# Designing a Minibinder for 6-Carboxy-5,6,7,8-tetrahydropterin Synthase

A phenylalanine on a helix of 6-carboxy-5,6,7,8-tetrahydropterin synthase, an enzyme from Actinomycetes, marked the site addressed by this 85-residue minibinder. All structures and binding outcomes described here came from computer prediction, not experiment.

Target sequence: MTHSVTVRHNFETAHRLPHLPGKCTSLHGHSWWTEVTVEAPKLAAGLVVEFGPFKRALRQWIDTHLDHGVMLGPNDPLLPVLRSFDCKAYEVTGWPTVENVAALLADMAAGVLRDLVRAPGARVTRVHLAETHVNAATWIAS

Starting binder: MKHKDDDKKKKDEKRDKDGKEFLKIVKEMFKKGEFESKWVRELIKKIIKRIIAKIMNPDLKRKLIALLEEFDDDDDDDDDDDDDS

The predicted pose of the binder on its target:
Amino acid sequence: MTHSVTVRHNFETAHRLPHLPGKCTSLHGHSWWTEVTVEAPKLAAGLVVEFGPFKRALRQWIDTHLDHGVMLGPNDPLLPVLRSFDCKAYEVTGWPTVENVAALLADMAAGVLRDLVRAPGARVTRVHLAETHVNAATWIAS
Amino acid sequence: MKHKDDDKKKKDEKRDKDGKEFLKIVKEMFKKGEFESKWVRELIKKIIKRIIAKIMNPDLKRKLIALLEEFDDDDDDDDDDDDDS
């Protein structure tokens, strides 16, 4: 028997994939939507985790690092240029594909969860990330 | 009365070099017409303004100002929805 809670947050962030052919080489902006799911086998005080603190920490991280900025791969020549001028650019391990950004958010959310009061055995099990209404990736814990 | 001018000169030269690289990259993207999103256009404009403020090369400033004007086709600030009520 497993209890789960899900929180949602959006952000507006550009990315590009210049390592791929075609139109991916240009900067694209999306309104991204992420859903983060936490599961626990038992509740503590009726909760898996408090929504407020969890949502606030996720939103703060996203607003600090991603929202209204650019996600770039470590080998993208735009990354050192933007950093040279203190512009908001986040380095995504590999390239900022929807799949890699979903995994990044899962890792970040797991770190946030470890610092919060939560039910025993609570863990991040799923991150859904939509880059558009029709394109999404889902990270699922092993 | 002065600082270590060699360090400032090296920093200014690096900023100008990075600004030239930015201009090259963005012009290539602009030629493809890839800036269709208003908020991405605003992001690029904000970056251009930041670069202009930090570079020293006047020819590079003029080129970046000209690029900035190409993003201002629709009078982006004059009639924003700033309600004065």
């Amino acid at each position: 028997m497993t209890h789960s809670v899900t929180v949602r947050h959006n952000f507006e962030t550009a990315h590009r994939l210049p390592h791929l052919p075609g139109k991916c080489t240009s900067l694209h902006g999306h309104s991204w939507w992420t859903e983060v799911t936490v599961e626990a086998p038992k509740l503590a005080a009726g909760l898996v985790v408090e929504f407020g603190p969890f949502k606030r920490a996720l939103r703060q991280w996203i607003d600090t690092h991603l929202d209204h900025g650019v996600m770039l791969g470590p080998n993208d020549p735009l990354l050192p240029v933007l950093r040279s001028f203190d512009c908001k650019a986040y380095e995504v391990t590999g390239w900022p594909t929807v799949e890699n950004v979903a995994a990044l958010l899962a890792d970040m959310a797991a770190g946030v969860l470890r610092d919060l009061v939560r039910a025993p055995g609570a863990r991040v099990t799923r991150v859904h990330l939509a880059e558009t209404h029709v394109n999404a990736a889902t990270w699922i814990a092993s | 009365m002065k600082h270590k001018d060699d360090d400032k000169k090296k920093k200014d030269e690096k900023r100008d070099k990075d600004g030239k690289e930015f201009l090259k990259i963005v012009k290539e993207m602009f030629k493809k017409g890839e800036f269709e999103s208003k908020w991405v256009r605003e992001l690029i404009k904000k970056i251009i303004k930041r670069i202009i403020a930090k570079i020293m090369n006047p020819d590079l400033k003029r080129k970046l100002i000209a690029l900035l004007e190409e993003f201002d086709d629709d009078d982006d600030d004059d009639d924003d929805d700033d309600d004065d009520s």

That phenylalanine, target Phe85, lay against Arg15 and Asp18 of the binder's first helix, Ile51 and Lys54 of its second, and Ile55 just beyond. Binder Phe22 covered target Leu78, Val81 and Leu82, while binder Trp39 rested on the strands bearing target Glu12, Thr13, Ala14 and Gly29. Each round made substitutions in the current lead, initially the starting binder, and was judged against it.

## Around the target's helices

In round 1, E21S+I25S+I51L was predicted to bind far worse. Binder Glu21 and Ile25 in the first helix had covered target Val81, Pro77 and Leu78, and Ile51 had met target Phe85. The variant could not be placed reliably. The small serines may have removed useful packing, but their effect was inseparable from the leucine's.

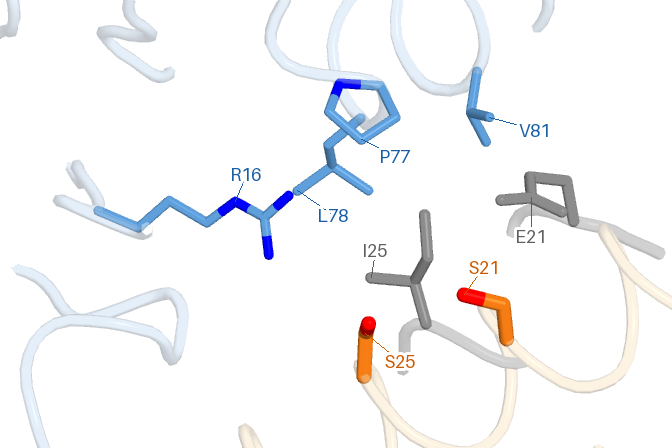
I25S and E21S near target Pro77, Leu78 and Val81, with old side chains gray, new ones orange and target residues blue. Dashes in these pictures mark polar contacts in a single prediction; only those that persist from model to model count as bonds in the text.

Round 2 introduced R50Y, which was predicted to destabilize the complex severely. In the second helix, binder Arg50 had hydrogen-bonded to the backbone of target Asp86, whereas tyrosine only leaned on Cys87. A long, flexible hydrogen-bond donor apparently suited this loop better than a rigid ring.

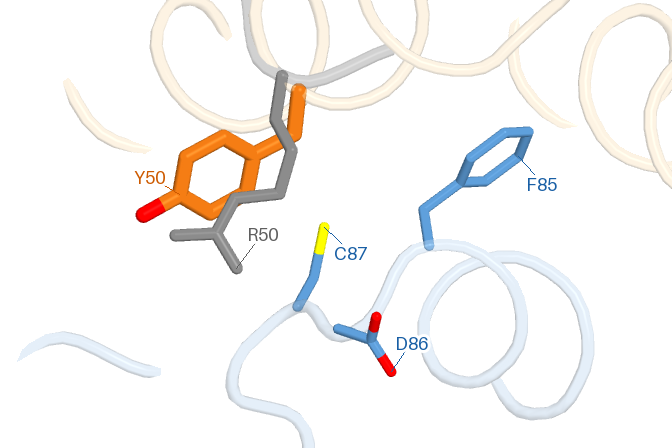
R50Y beside target Phe85, Asp86 and Cys87.

G19D, in round 3, came out far behind in the prediction. Binder Gly19 had grazed target Phe85, but aspartate found no lasting partner. The binder shifted: its Trp39 reached target His68, while its Arg15 and Asp18 left Phe85 and the hydrogen bond to target Ser84 broke. There may have been little room for a charged side chain here.

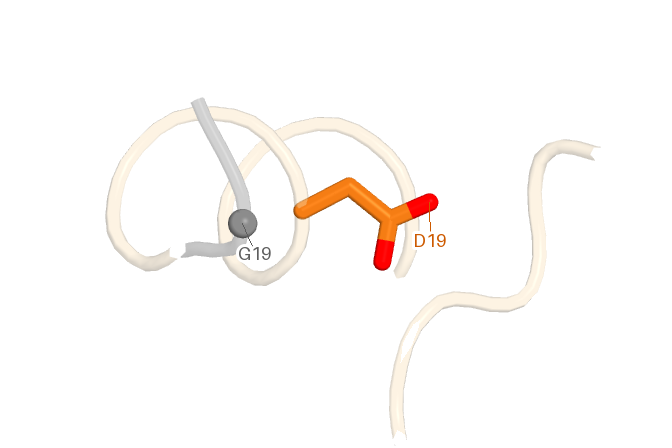
G19D, with the old binder superimposed on the new pose.

## The strands and their neighboring loop

Round 4's K14S+E34Q+V40N was expected to hurt binding greatly. Binder position 14 stayed clear of the target, but Gln34 in the binder's loop gained a hydrogen bond to target Ser26. Binder Asn40, replacing a valine that had rested on target Gly29, bonded to the backbone of Leu27 and Gly29. These gains did not explain the result, although burying polar groups can cost more than their hydrogen bonds repay.

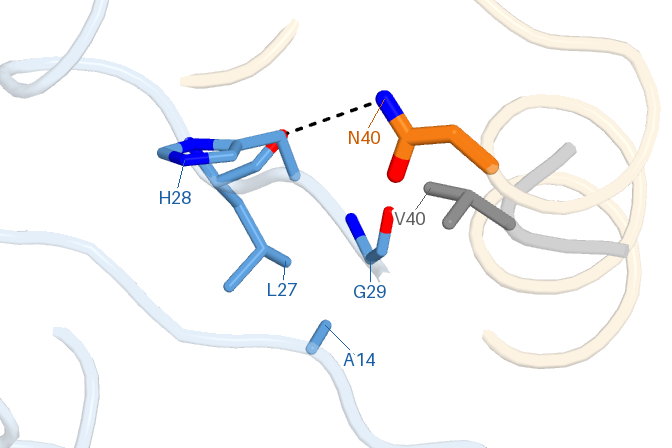
V40N near target Leu27, His28 and Gly29.

In round 5, E21R+V40S+I51Y also fell far behind in the prediction, leaving no dependable binding geometry. It reversed a charge beside target Val81, put a small polar group by target Gly29 and enlarged a side chain against target Phe85. Any of these could have been responsible.

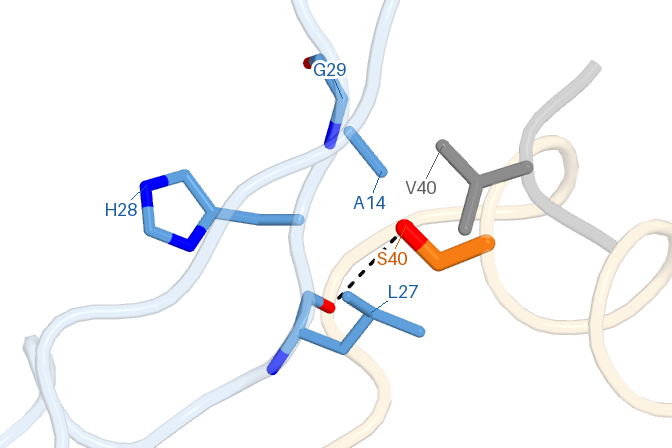
V40S near target Leu27, His28 and Gly29.

With W39K in round 6, the design was predicted to bind much worse. The binder's tryptophan had spanned target Glu12, Thr13, Ala14 and Gly29, but lysine kept only Glu12. Minor gains elsewhere did not compensate, suggesting that this surface favored a broad ring over a narrow, charged chain.

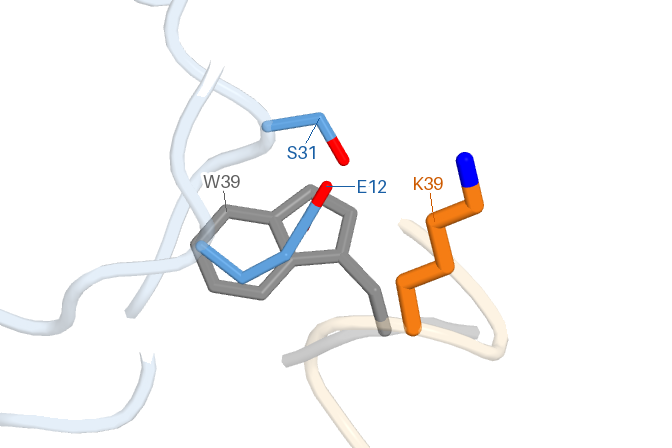
W39K near target Glu12 and Ser31, with the old binder superimposed on the new pose.

F35N, in round 7, left predicted binding about the same. Phe35 in the binder's loop had only brushed target Leu27, so asparagine had little to lose by making no lasting contact.

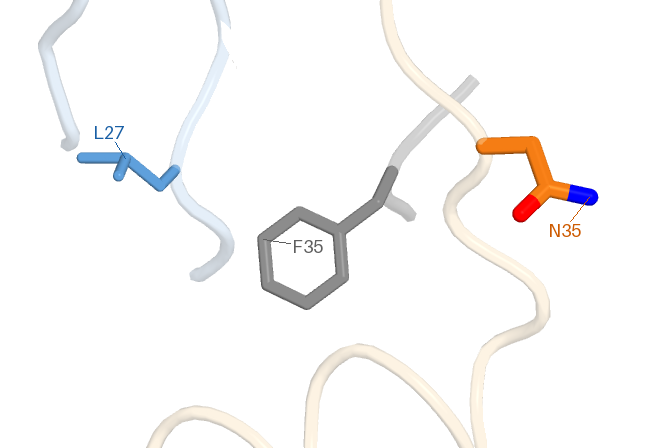
F35N near target Leu27.

Round 8 combined K14Y+W39F+R50K and came out level in the prediction. Binder Phe39 kept the tryptophan's partners and added target His68. Binder Lys50 preserved the bond to the target's Asp86 backbone and touched Cys87, while binder Tyr14 stayed off the interface. The earlier interactions largely survived, but the current lead was retained.

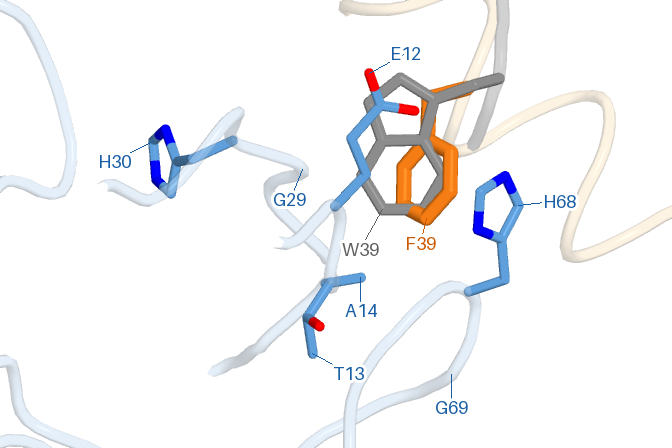
W39F among target Glu12, Thr13, Ala14, Gly29 and His68.

## Across both binder helices

In round 9, G19V+R50N+I51V was predicted to destabilize the complex greatly. Binder Val19 and Val51 both touched target Phe85, but binder Asp18 lost contact with it. The shorter binder Asn50 bonded to the backbone of target Phe85 instead of Asp86. Crowding at position 19 and reduced reach at position 50 were both plausible causes.

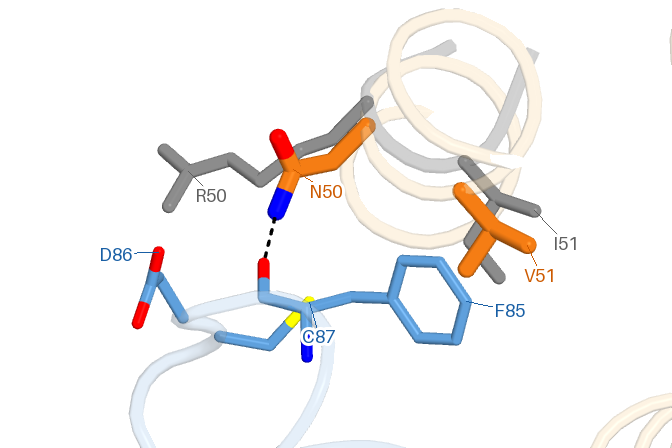
R50N and I51V beside target Phe85, Asp86 and Cys87.

Round 10's D18S+G19F+W39R was predicted to bind far worse, and its placement was uncertain. It shortened the binder's partner for target Ser84, added bulk near target Phe85 and removed the ring from the strands. The outcome agreed with earlier results at positions 19 and 39 without isolating either.

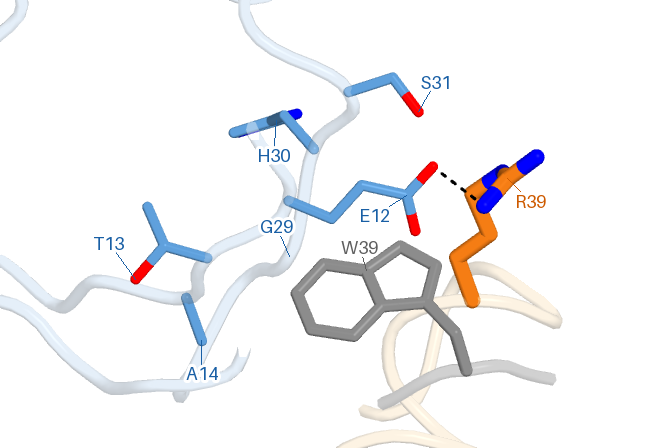
W39R near target Glu12, Thr13, Ala14 and Gly29.

L43Y, in round 11, was expected neither to help nor to hurt. Leu43 in the binder's second helix had skimmed target Ala14, His68, Gly69 and Val70. Tyrosine settled against Val70 and hydrogen-bonded to the backbone of target Lys88, so the larger residue fitted but brought no evident advantage.

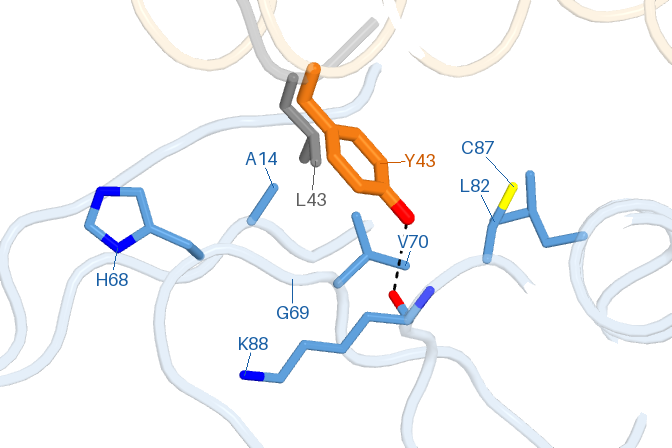
L43Y near target Val70 and Lys88.

In round 12, F22M+I25L+R50T came out far behind in the prediction. Binder Met22 lost the phenylalanine's hydrophobic contacts, and binder Leu25 only grazed target Arg16 and Leu78. The binder moved, carrying its Thr50 to target Val81 and Phe85 and pulling its Arg15 and Asp18 off Phe85. Shape seemed to matter as well as hydrophobicity, though the lost bond to target Asp86 offered another explanation.

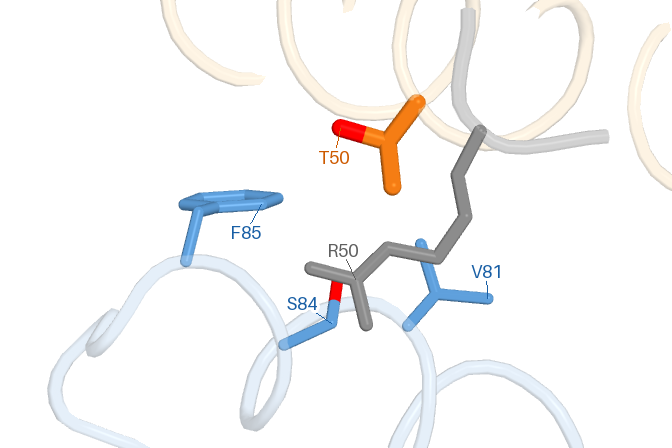
R50T near target Val81, Ser84 and Phe85, with the old binder superimposed on the new pose.

## The strand surface and the first binder helix

Round 13 tested W39F alone, which was predicted to stabilize the complex and became the current lead. Binder Phe39 retained target Glu12, Thr13, Ala14 and Gly29 and added His68, while binder Val40 gained target His28. The smaller ring probably seated more snugly. Its companions in round 8 may have masked this benefit.

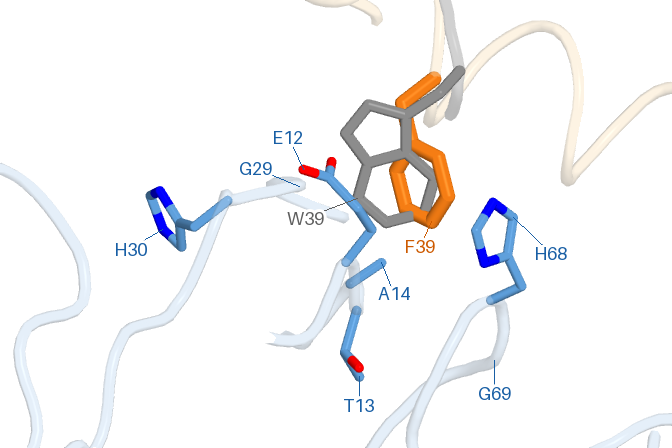
W39F against target Glu12, Thr13, Ala14, Gly29 and His68.

F22E+I25V+E34F, in round 14, was expected to hurt badly and yielded no trustworthy arrangement. Binder Glu34, which by then lay against target Lys23 and Ser26, became nonpolar, and Ile25 was shortened. Placing a charge at binder position 22, opposite hydrophobic target Leu78, Val81 and Leu82, was a likely but unproven cause.

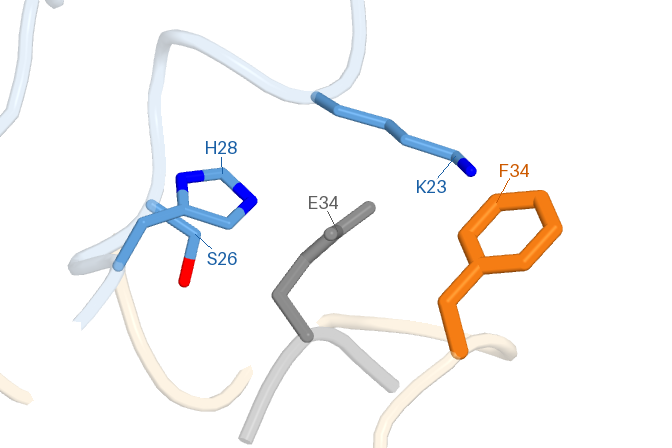
E34F near target Lys23, Ser26 and His28, with the variant superimposed on the earlier pose.

In round 15, R15L+D18Q+M29D was predicted to bind better and became the current lead, carrying W39F along. Binder Leu15 covered target Ser84 as well as Phe85. Binder Gln18 gave up the hydrogen bond to Ser84 but extended its packing to target Val81. Binder Asp29 kept target Ser26 and lost Leu27. Broader, uncharged coverage of the target helix may have helped, although no substitution could be credited individually.

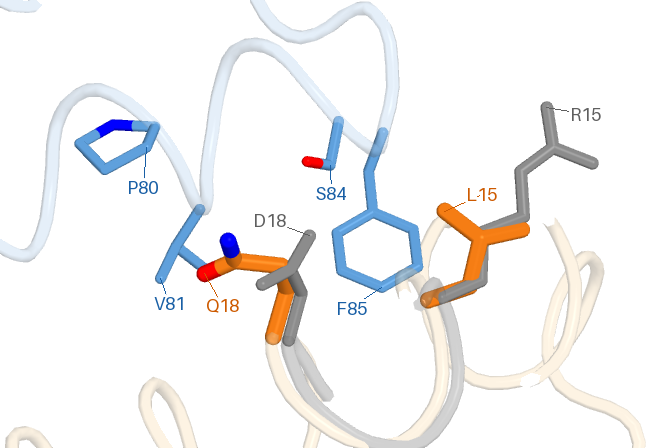
D18Q and R15L against target Val81, Ser84 and Phe85.

## The loops and the hydrophobic patch

Round 16's S37N came out even in the prediction. In the binder's loop, serine had made no lasting contact, whereas asparagine bonded to the backbone of target Gly29. Packing against target Leu27, Gly29 and Leu78 was lost elsewhere, perhaps cancelling the gain.

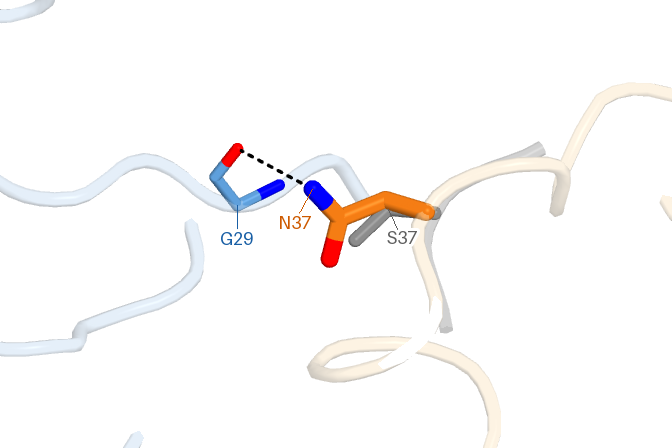
S37N beside target Gly29.

R50K, in round 17, left predicted stability essentially unchanged. Binder Lys50 gave up arginine's contact with target Phe85 but kept Cys87 and the Asp86 backbone bond. Either long, basic side chain apparently served here, and the current lead kept arginine.

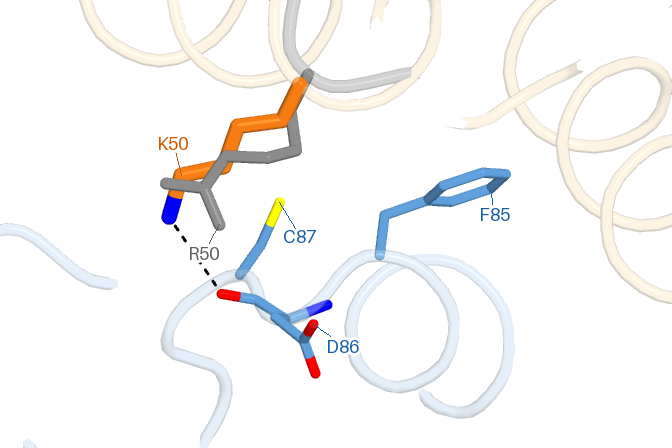
R50K beside target Phe85, Asp86 and Cys87.

In round 18, F22I+I47L+S85D was predicted to bind much worse. Binder Ile22 reached target Leu78 and Val81 but not Leu82. Binder Leu47 kept isoleucine's contacts with target Leu82 and Cys87, and the binder's terminal Asp85 stayed clear. Binder Gln18 gained a hydrogen bond to target Ser84 but lost its packing there and on Phe85. Losing the ring at position 22 was the most plausible cause, though it was not isolated.

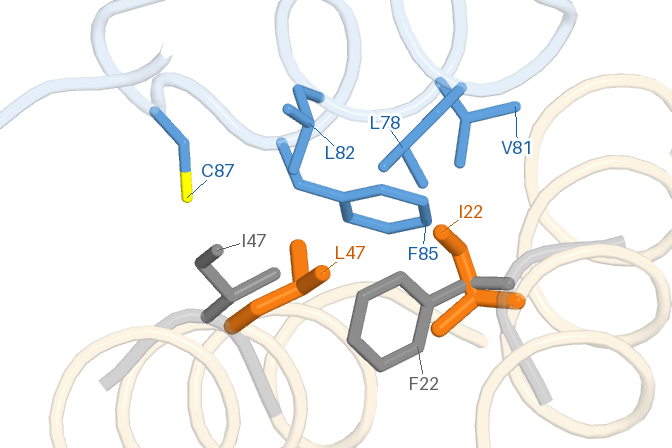
F22I and I47L near target Leu78, Val81, Leu82 and Cys87.

E34A+S37N+E42K, in round 19, made no appreciable difference to predicted binding and was not kept. Binder Ala34 lost glutamate's hydrogen bond to target Ser26, but binder Asp29 formed one, possibly compensating. Binder Asn37 just brushed target Gly29, and binder Lys42 had no steady partner.

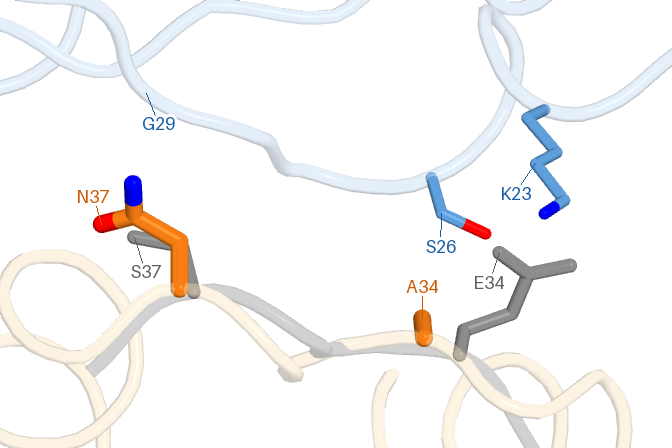
E34A and S37N near target Lys23, Ser26 and Gly29.

## What the target wants from a binder

The best design was the lead from round 15, carrying R15L+D18Q+M29D+W39F. It was predicted to bind far better than the starting binder, with a confidently modelled interface.

Final binder: MKHKDDDKKKKDEKLDKQGKEFLKIVKEDFKKGEFESKFVRELIKKIIKRIIAKIMNPDLKRKLIALLEEFDDDDDDDDDDDDDS

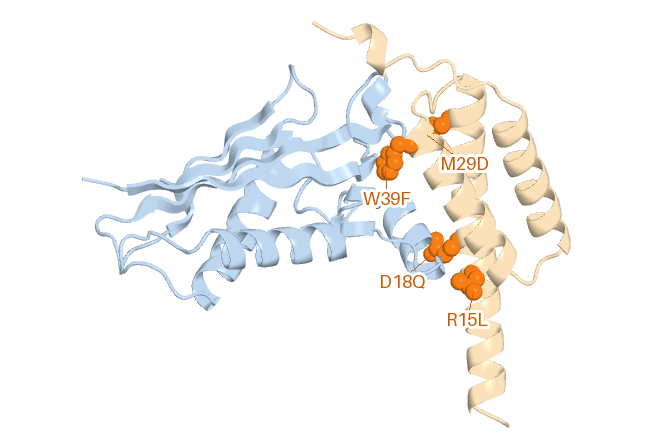
The final complex, with the target pale blue, the binder pale orange and side chains differing from the start as orange spheres.

The predictions favored close packing around target Phe85, supplied by binder Leu15, Gln18, Ile51, Lys54 and Ile55, with glycine left at position 19. On the adjoining hydrophobic patch, they favored binder Phe22 over target Leu78, Val81 and Leu82, flanked by binder Ile25 and Ile47, although these were only changed in combinations.

Against the target's strands, binder position 39 did best with an aromatic ring, phenylalanine ahead of tryptophan, beside a nonpolar Val40. At target Asp86, the predictions favored long, basic side chains: arginine or lysine at binder position 50 to reach the backbone, with binder Lys54 supplying a salt bridge throughout the leading designs' start and finish.

They disfavored a charge at binder position 39, a ring or short side chain at 50, enlarging Gly19 and replacing Phe22. Binder positions 35, 37 and 43 tolerated change, but extra hydrogen bonds at the latter two brought no predicted gain.